# Reading an antibody interface with archaeal elongation factor 1-beta

A methionine lies on a β-strand of archaeal elongation factor 1-beta, with nonpolar neighbors close by and charged residues farther out. This patch is the target site for an antibody Fv, made of a VH and a VL domain. All structures here come from modelling, and every effect on binding is a prediction from scoring those models, not a measurement.

Target sequence: MPGKVAVIFQVYADAGKEEAVKKEIVEKLNPKGVQLEEVAFGIKIIKVMFINDDQAGTTDKEEAELRKISGVNEVEVIDESLL

Starting Fv: VH: QVQLVQSGAEVKKPGSSVKVSCKASGGSLSHHTISWVRQAPGQGLEWMGWIRVYRDKTNYAQKFQGRVIITADESSNTAYMELNSLKSEDTAVYYCAKEQVRVREDDGGYLIKSLEIWGQGTMVTVSS VL: DIVLTQTPLSLPVSLGDQASISCRSSQSVSDPFNFTFLHWYLQKPGQSPKLLIYKGSNLASGVPDRFSGSGSGTDFTLKISRVEAEDLGVYFCSQTRRRGRQTFGAGTKLELK

A model of the two together, with the target as the first chain:
């Protein structure tokens, strides 16, 4: 297989729902990595990593699925890197 | 392993443009991020920008925004860096380099990015 | 913007000496999920740069163990336990930021006295 792509999302959840959103991300999407991180006082983000085949639309599908999770406020792709 | 071979030295006049090529072998260009880095004589390294063919995406250092154009031609497996409105201070060796990405799955996953494979460099001399 | 400050800019040595080169970042390089790690490159005379140390302390393939890297936060050090002739050249530290932007230090020239 030619390339694989690592994709990193930054997910903002509604205040107080970060752990529940993290759990649902793991259960529904089985990412390669997920971490809840406090980036400022009272502000937490969920960093999510996927490893995708180098195919069109894969990242868009993952972004759409993340946005469907109850309690997700904002989703941003912060990196896409060829492996 | 990917190898990068660059075009030959060039002598240019102020106000003109240069386009340096970087041909990849041992893999498709579309699966790589290629950075361009220059080095003026006796000076340090200066990152200019990169291209990711995968998403048809470029990113330029602020200093070069508006003067640099980085492109790729998949049919020839070659990346290009074009620098416009040349000045004497643009006299430098221009390198292309492939980004190495190491994935670590611990601690929620993270990426380690470095420039491991470098072209041989292309000397561009700008003199009036 | 991240600025990497290397000291010294020139380091004259005798063969067999220990050598120590510092790199200070204007912002912390530790970010457990981002892409901002400090690396060291060696550029020998007339050659392209070569990766020497990645992520502060990891030796690149084929790099002898007389080289070591250390540091955290904003302060990083490269050490050579016994300088050999093949170690002469210019050492650059480097840091990658979000969106793949890169910054290099000004370089430290390791040269014979």
């Amino acid at each position: 297989m030619p390339g694989k792509v690592a994709v990193i999302f930054q997910v903002y959840a509604d205040a107080g729902k970060e752990e529940a959103v993290k759990k649902e991300i793991v259960e529904k999407l089985n990412p390669k990595g997920v971490q809840l991180e406090e980036v400022a006082f009272g502000i937490k983000i969920i960093k999510v990593m996927f490893i995708n085949d180098d195919q069109a639309g894969t990242t868009d599908k993952e972004e759409a699925e993340l946005r469907k999770i109850s309690g997700v406020n904002e989703v941003e792709v912060i990196d896409e890197s060829l492996l | 392993q990917v190898q990068l071979v660059q075009s030959g030295a060039e002598v240019k006049k102020p106000g003109s443009s240069v386009k340096v090529s970087c041909k990849a072998s041992g893999g498709s260009l579309s699966h790589h991020t290629i950075s361009w880095v220059r080095q003026a004589p006796g000076q340090g390294l200066e990152w200019m920008g990169w291209i990711r063919v995968y998403r048809d995406k470029t990113n330029y250092a602020q200093k070069f925004q508006g003067r640099v154009i980085i492109t790729a031609d998949e049919s020839s497996n070659t990346a290009y860096m074009e620098l416009n409105s040349l000045k004497s201070e643009d006299t430098a060796v221009y390198y292309c380099a492939k980004e190495q990405v190491r994935v670590r799955e611990d601690d929620g996953g993270y990426l380690i990015k470095s420039l491991e494979i470098w072209g041989q460099g292309t000397m561009v001399t700008v003199s009036s | 913007d991240i600025v990497l400050t290397q000291t010294p800019l020139s380091l004259p040595v005798s063969l067999g000496d220990q050598a120590s080169i510092s790199c200070r970042s204007s912002q912390s390089v530790s970010d457990p999920f981002n892409f901002t790690f400090l690396h060291w490159y060696l550029q020998k005379p007339g050659q392209s740069p070569k990766l020497l140390i990645y992520k502060g302390s990891n030796l690149a393939s084929g790099v002898p163990d007389r080289f070591s890297g250390s540091g955290s936060g904003t302060d990083f050090t490269l050490k050579i336990s016994r300088v050999e002739a093949e170690d002469l050249g210019v050492y650059f530290c480097s840091q990658t930021r979000r969106r793949g932007r890169q910054t290099f230090g000004a370089g430290t020239k390791l040269e014979l006295k």

Numbering runs sequentially along each chain shown, not by an antibody scheme. The methionine is target M49, and the starting Fv reaches it with CDR-H3. Each mutant is built on the current lead, at first the starting Fv, and compared with it.

## 1. VH D107R

VH D107 in CDR-H3 only grazes target Q35. What happens when it becomes a long, positively charged arginine?

Result: The mutant is strongly disfavored by the calculation, and no reliable binding arrangement emerges. So faint a contact does not explain the loss. The aspartate may matter for the loop's shape or charge balance.

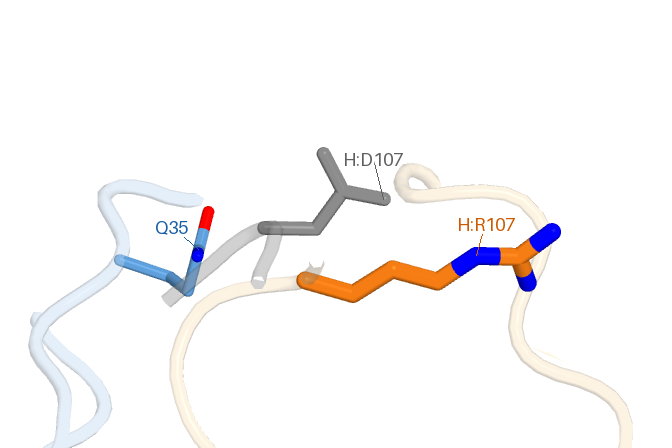
VH D107R is shown near target Q35, with the old side chain gray, the new one orange and target residues blue. Here and below, any dashes link polar atoms that lie close in one sampled model; the description keeps to bonds found in a majority of the models.

## 2. VH S30G, G108Y and K113M

VH S30 in CDR-H1 brushes target L82. In CDR-H3, G108 shares a backbone hydrogen bond with target V34, while K113 forms a salt bridge with target D79 and a hydrogen bond with S81. How does the Fv fare with glycine, tyrosine and methionine in these places?

Result: It ranks far lower, and the model cannot place it with confidence. Methionine cannot keep the salt bridge, and tyrosine may crowd a close backbone approach, but no single substitution can be blamed.

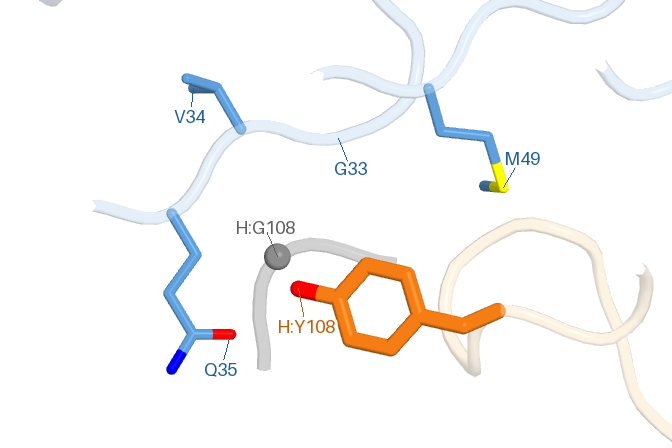
VH G108Y, laid onto the earlier design's pose, appears with target G33, V34, Q35 and M49.

## 3. VH V103L

VH V103 in CDR-H3 rests against target M49, I51 and L83. What does leucine, one carbon larger, do on this nonpolar patch?

Result: The substitution is expected to enhance affinity, and the mutant becomes the current lead. L103 touches I51 and L83, though not M49 in this model. Elsewhere, VL P32 gains contact with target K47 and VH L111 loses target I8. Leucine may fill the space better, although the contacts alone do not show why.

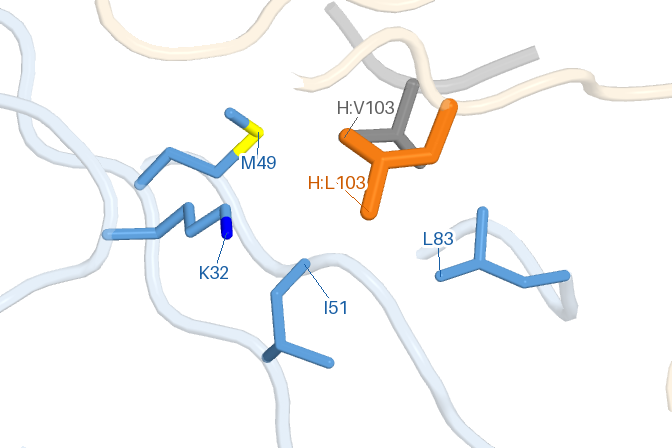
VH V103L is drawn with target K32, M49, I51 and L83.

## 4. VH L111M

Farther along CDR-H3, VH L111 lies against target A6 and M49. How does methionine, also nonpolar but unbranched, compare?

Result: It is computed to be highly unfavorable, with no trustworthy model of the complex. This spot probably needs leucine's compact, branched shape as well as its hydrophobicity.

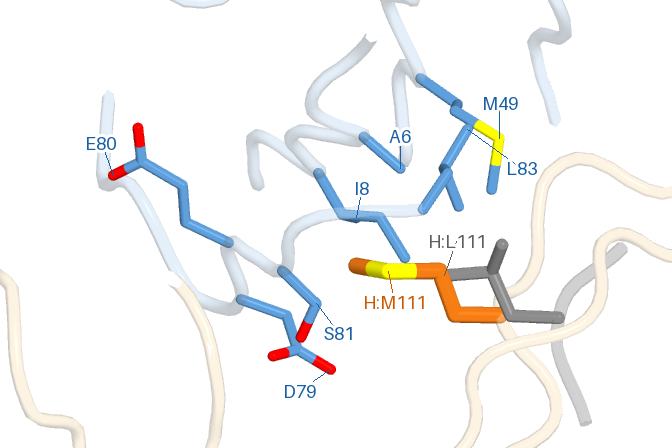
VH L111M is shown among target A6, I8, M49, D79, E80, S81 and L83.

## 5. VL F33P

VL F33 in CDR-L1 contacts target I8, G33, Q35, K47, V48 and M49. What follows from exchanging its aromatic ring for proline's?

Result: The mutant is far inferior by the score, and its placement is uncertain. Proline is probably too small to cover this stretch of sheet, and it may also bend the loop.

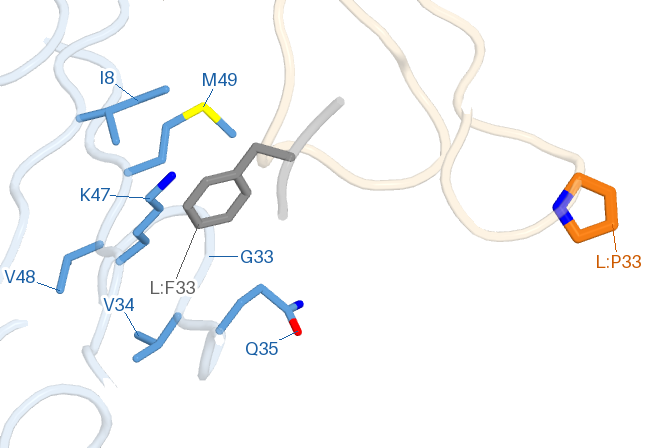
VL F33P, laid onto the earlier design's pose, is drawn with target I8, G33, V34, Q35, K47, V48 and M49.

## 6. VL D31E

VL D31, also in CDR-L1, forms a salt bridge with target K47. What is the effect of the same charge on a longer side chain?

Result: The calculation favors this mutant, which takes over as the current lead. E31 keeps the bridge to K47, although it sits near the like charge of target E37. The extra methylene may let it meet the lysine with better geometry.

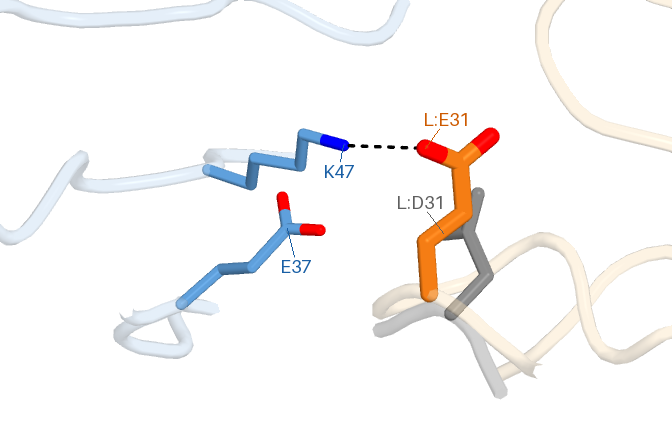
VL D31E appears beside target E37 and K47.

## 7. VH D107G

VH D107 still makes only glancing contact with target Q35. What if its side chain is removed altogether?

Result: Predicted affinity is sharply reduced, and the model finds no dependable way to dock the Fv. Since arginine and glycine both fare badly, bulk alone is an unlikely cause. Aspartate itself seems to contribute something that its target contacts do not reveal.

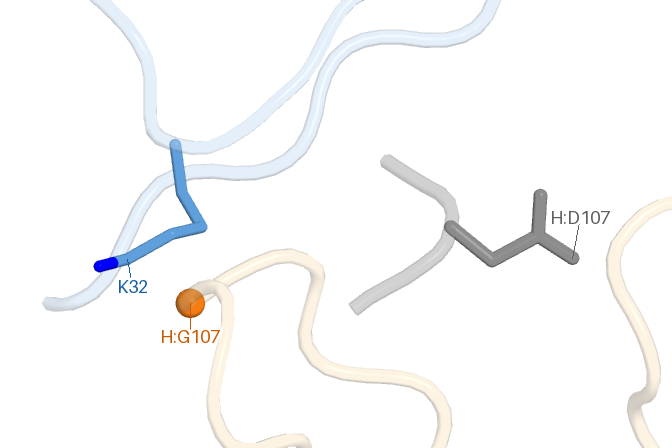
VH D107G, laid onto the earlier design's pose, is shown with target K32.

## 8. VH V101S

VH V101 in CDR-H3 nestles against S81 and L83 at the target's C-terminal end. How does a small, polar serine do here?

Result: The mutant ranks much lower and has no convincing bound structure. A hydroxyl is probably a poor replacement for valine's methyl groups beside the target leucine.

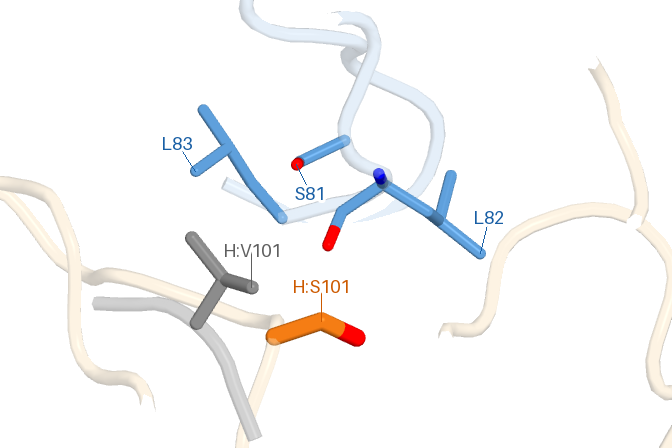
VH V101S is drawn next to target S81, L82 and L83.

## 9. VL F33L

In the current lead, VL F33 spans target I8, G33, V34, Q35, K47, V48 and M49. What changes with leucine, which is hydrophobic but has no ring?

Result: This substitution is disfavored by the calculation, though less severely than proline. L33 keeps G33, Q35 and M49 but loses the rest, while VL F35 picks up target I8. Both variants suggest that a broad, flat ring suits this surface.

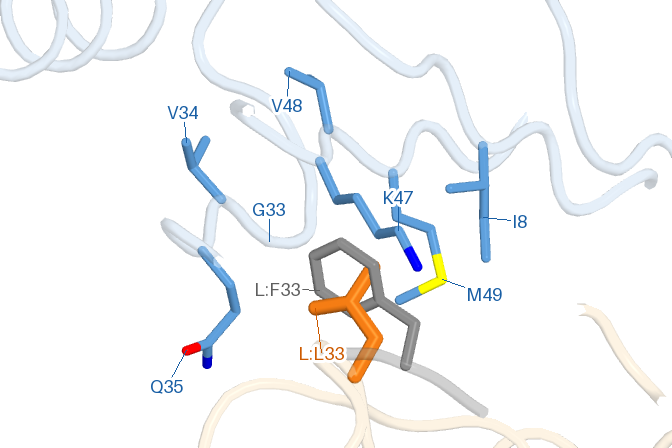
VL F33L is shown against target I8, G33, V34, Q35, K47, V48 and M49.

## 10. VH V101M

VH V101 remains in contact with target S81 and L83. What does a longer nonpolar side chain do in its place?

Result: Methionine is expected to reduce affinity greatly, and the complex is no longer modelled with confidence. Taken with serine, this suggests that the position needs both nonpolar character and a compact shape.

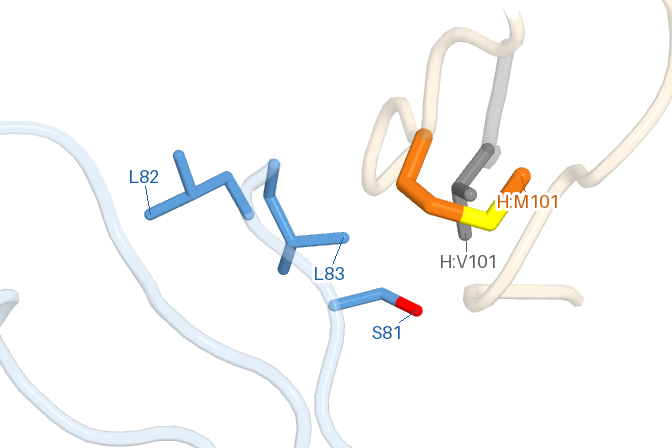
VH V101M appears with target S81, L82 and L83.

## 11. VH R52L, Y54W and R55F

In CDR-H2, VH R52 forms a salt bridge with target D79 and a hydrogen bond to the backbone of I78. VH Y54 leans on target E80, which also pairs with VH R55. How does a hydrophobic version of this loop compare?

Result: It is much inferior by the score, with no settled position on the target. Removing both arginines probably strips the acidic strand of its partners, though the three substitutions are not tested separately.

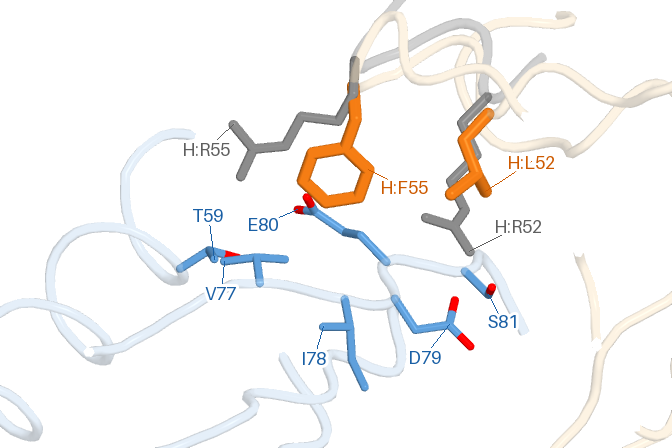
VH R55F and R52L, laid onto the earlier design's pose, are drawn with target T59, V77, I78, D79, E80 and S81.

## 12. VH H31R, Q100N and G109P

VH H31 in CDR-H1 touches target L82 and shares a backbone hydrogen bond with it. In CDR-H3, Q100 has no consistent target contact, and G109 skims target Q35 and M49. What do arginine, asparagine and proline do together?

Result: The combination is computed to be favorable and becomes the current lead. R31 lies against target V5, D54 and L82, forming a salt bridge with D54. P109 contacts target K32 and M49, VH E105 gains contact with K32, and N100 still has no steady partner. The charge pair and a stiffer loop are plausible reasons, but the credit belongs to the set.

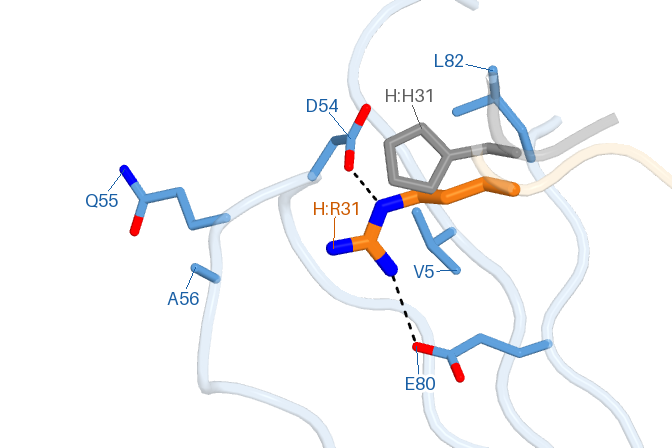
VH H31R is shown with target V5, D54, Q55, A56, E80 and L82.

## 13. VH L103Y

VH L103 now touches target M49, I51 and L83. How does the larger, aromatic tyrosine fare?

Result: The two rank about equally, so the current lead keeps its leucine. Y103 retains these contacts and reaches target M1, but VH E105 and P109 lose touch with target K32. The gain and the losses may cancel.

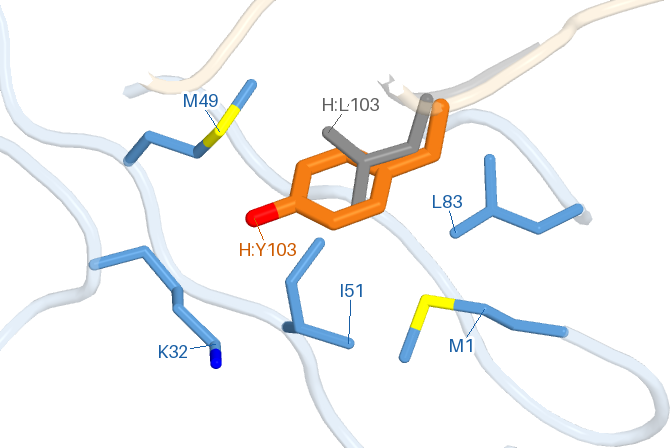
VH L103Y is drawn among target M1, K32, M49, I51 and L83.

## 14. VH Y54F, V101I and K113Q

VH Y54 rests on target E80, V101 meets target S81 and L83, and K113 pairs with target D79. What comes of dropping a hydroxyl, adding a carbon and removing a charge, respectively?

Result: The calculation strongly disfavors the mutant, and the Fv shifts on the target. F54 and I101 have no steady contacts, and Q113 has a hydrogen bond to the backbone of target I78 in place of the salt bridge. VH R31, H32 and R52 also lose packing against target D54, L82 and D79, respectively. The missing charge or crowding at VH 101 could be responsible.

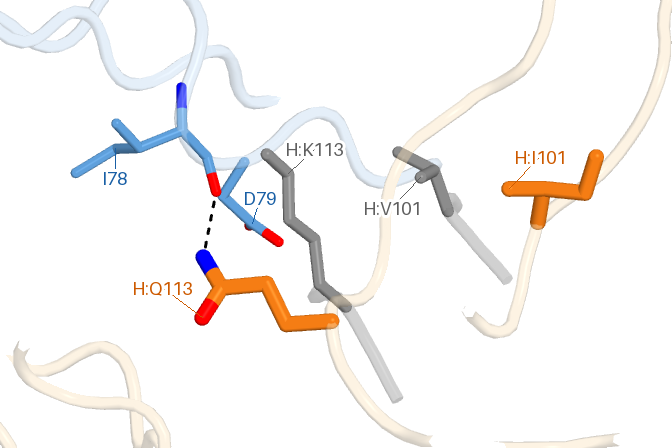
VH V101I and K113Q appear with target I78 and D79, the old binder laid onto the new pose.

## 15. VH Y54F

VH Y54 lies against target E80. What happens when the loss of its hydroxyl is the only change?

Result: The score is essentially unchanged, and the current lead keeps its tyrosine. F54 still contacts E80, so the ring appears sufficient. The previous mutant's loss therefore probably involves V101I, K113Q or both.

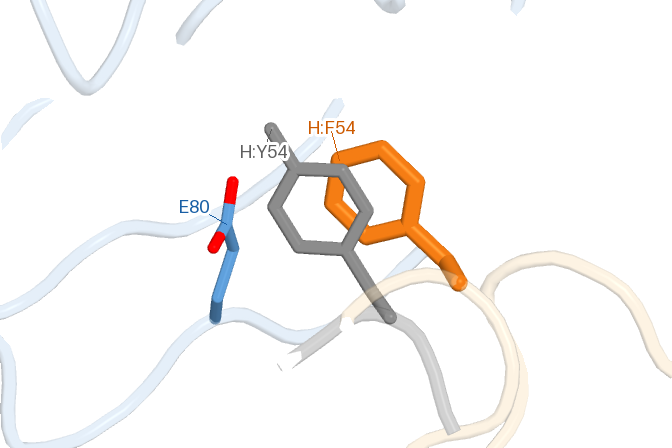
VH Y54F is shown beside target E80.

## 16. VH Y54F, VH V101S and VL R98E

VH Y54 contacts target E80, and VH V101 contacts target S81 and L83. VL R98 in CDR-L3 forms a salt bridge with target E37 but sits near the like charge of K47. How does reversing that charge work alongside phenylalanine and serine?

Result: The mutant ranks far lower, and the Fv moves. E98 finds no lasting partner, S101 only skims target S81, L82 and L83, and F54 touches E80 and L82. VH R31 and R55 gain hydrogen bonds to the target's L83 backbone and T59, but VH R31, H32 and L103 lose packing against target D54, L82 and I51. V101S is already strongly disfavored alone, so the cost of R98E remains unknown.

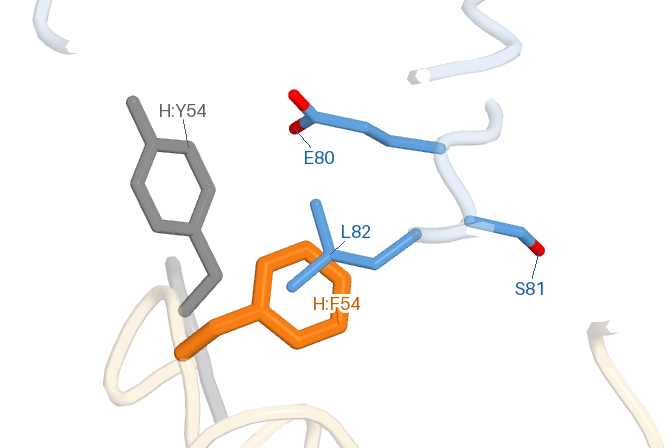
VH Y54F is drawn with target E80, S81 and L82.

## What the target asks of a binder

The best design overall is mutant 12, carrying VH H31R, Q100N, V103L and G109P with VL D31E. It ranks far higher than the starting Fv, and its interface is predicted with confidence.

Final Fv: VH: QVQLVQSGAEVKKPGSSVKVSCKASGGSLSRHTISWVRQAPGQGLEWMGWIRVYRDKTNYAQKFQGRVIITADESSNTAYMELNSLKSEDTAVYYCAKENVRLREDDGPYLIKSLEIWGQGTMVTVSS VL: DIVLTQTPLSLPVSLGDQASISCRSSQSVSEPFNFTFLHWYLQKPGQSPKLLIYKGSNLASGVPDRFSGSGSGTDFTLKISRVEAEDLGVYFCSQTRRRGRQTFGAGTKLELK

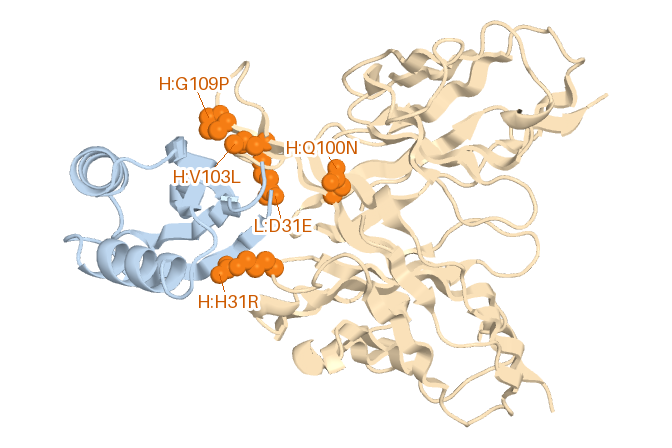
The whole final complex is shown with the target pale blue, the binder pale orange and side chains that differ from the start as orange spheres.

At the nonpolar center, the predictions favor closely matched shapes: phenylalanine at VL 33 across target I8, M49 and their neighbors, leucine at VH 111 against A6 and M49, and valine at VH 101 beside S81 and L83. VH 103 is more accommodating, with leucine or tyrosine serving over M49, I51 and L83. VH 54 accepts either tyrosine or phenylalanine against E80.

Around the rim, the favored design pairs opposite charges. VH R52 and K113 meet target D79, VH R55 meets D60 and E80, and VH R31 meets D54, while VL R98 and R99 meet E37 and E76. The target's K47 and K32 are matched by VL E31 and VH E105. Of these positions, only VL 31 is tested alone, and there glutamate is preferred to aspartate.

The predictions argue against shrinking VL F33, putting methionine at VH 101 or 111, or making VH 101 polar. Every mutant that removes a positive charge facing D79 also ranks far lower, though each carries other substitutions. VH D107 is best kept as well, since even a residue with almost no target contact can be computed to matter greatly.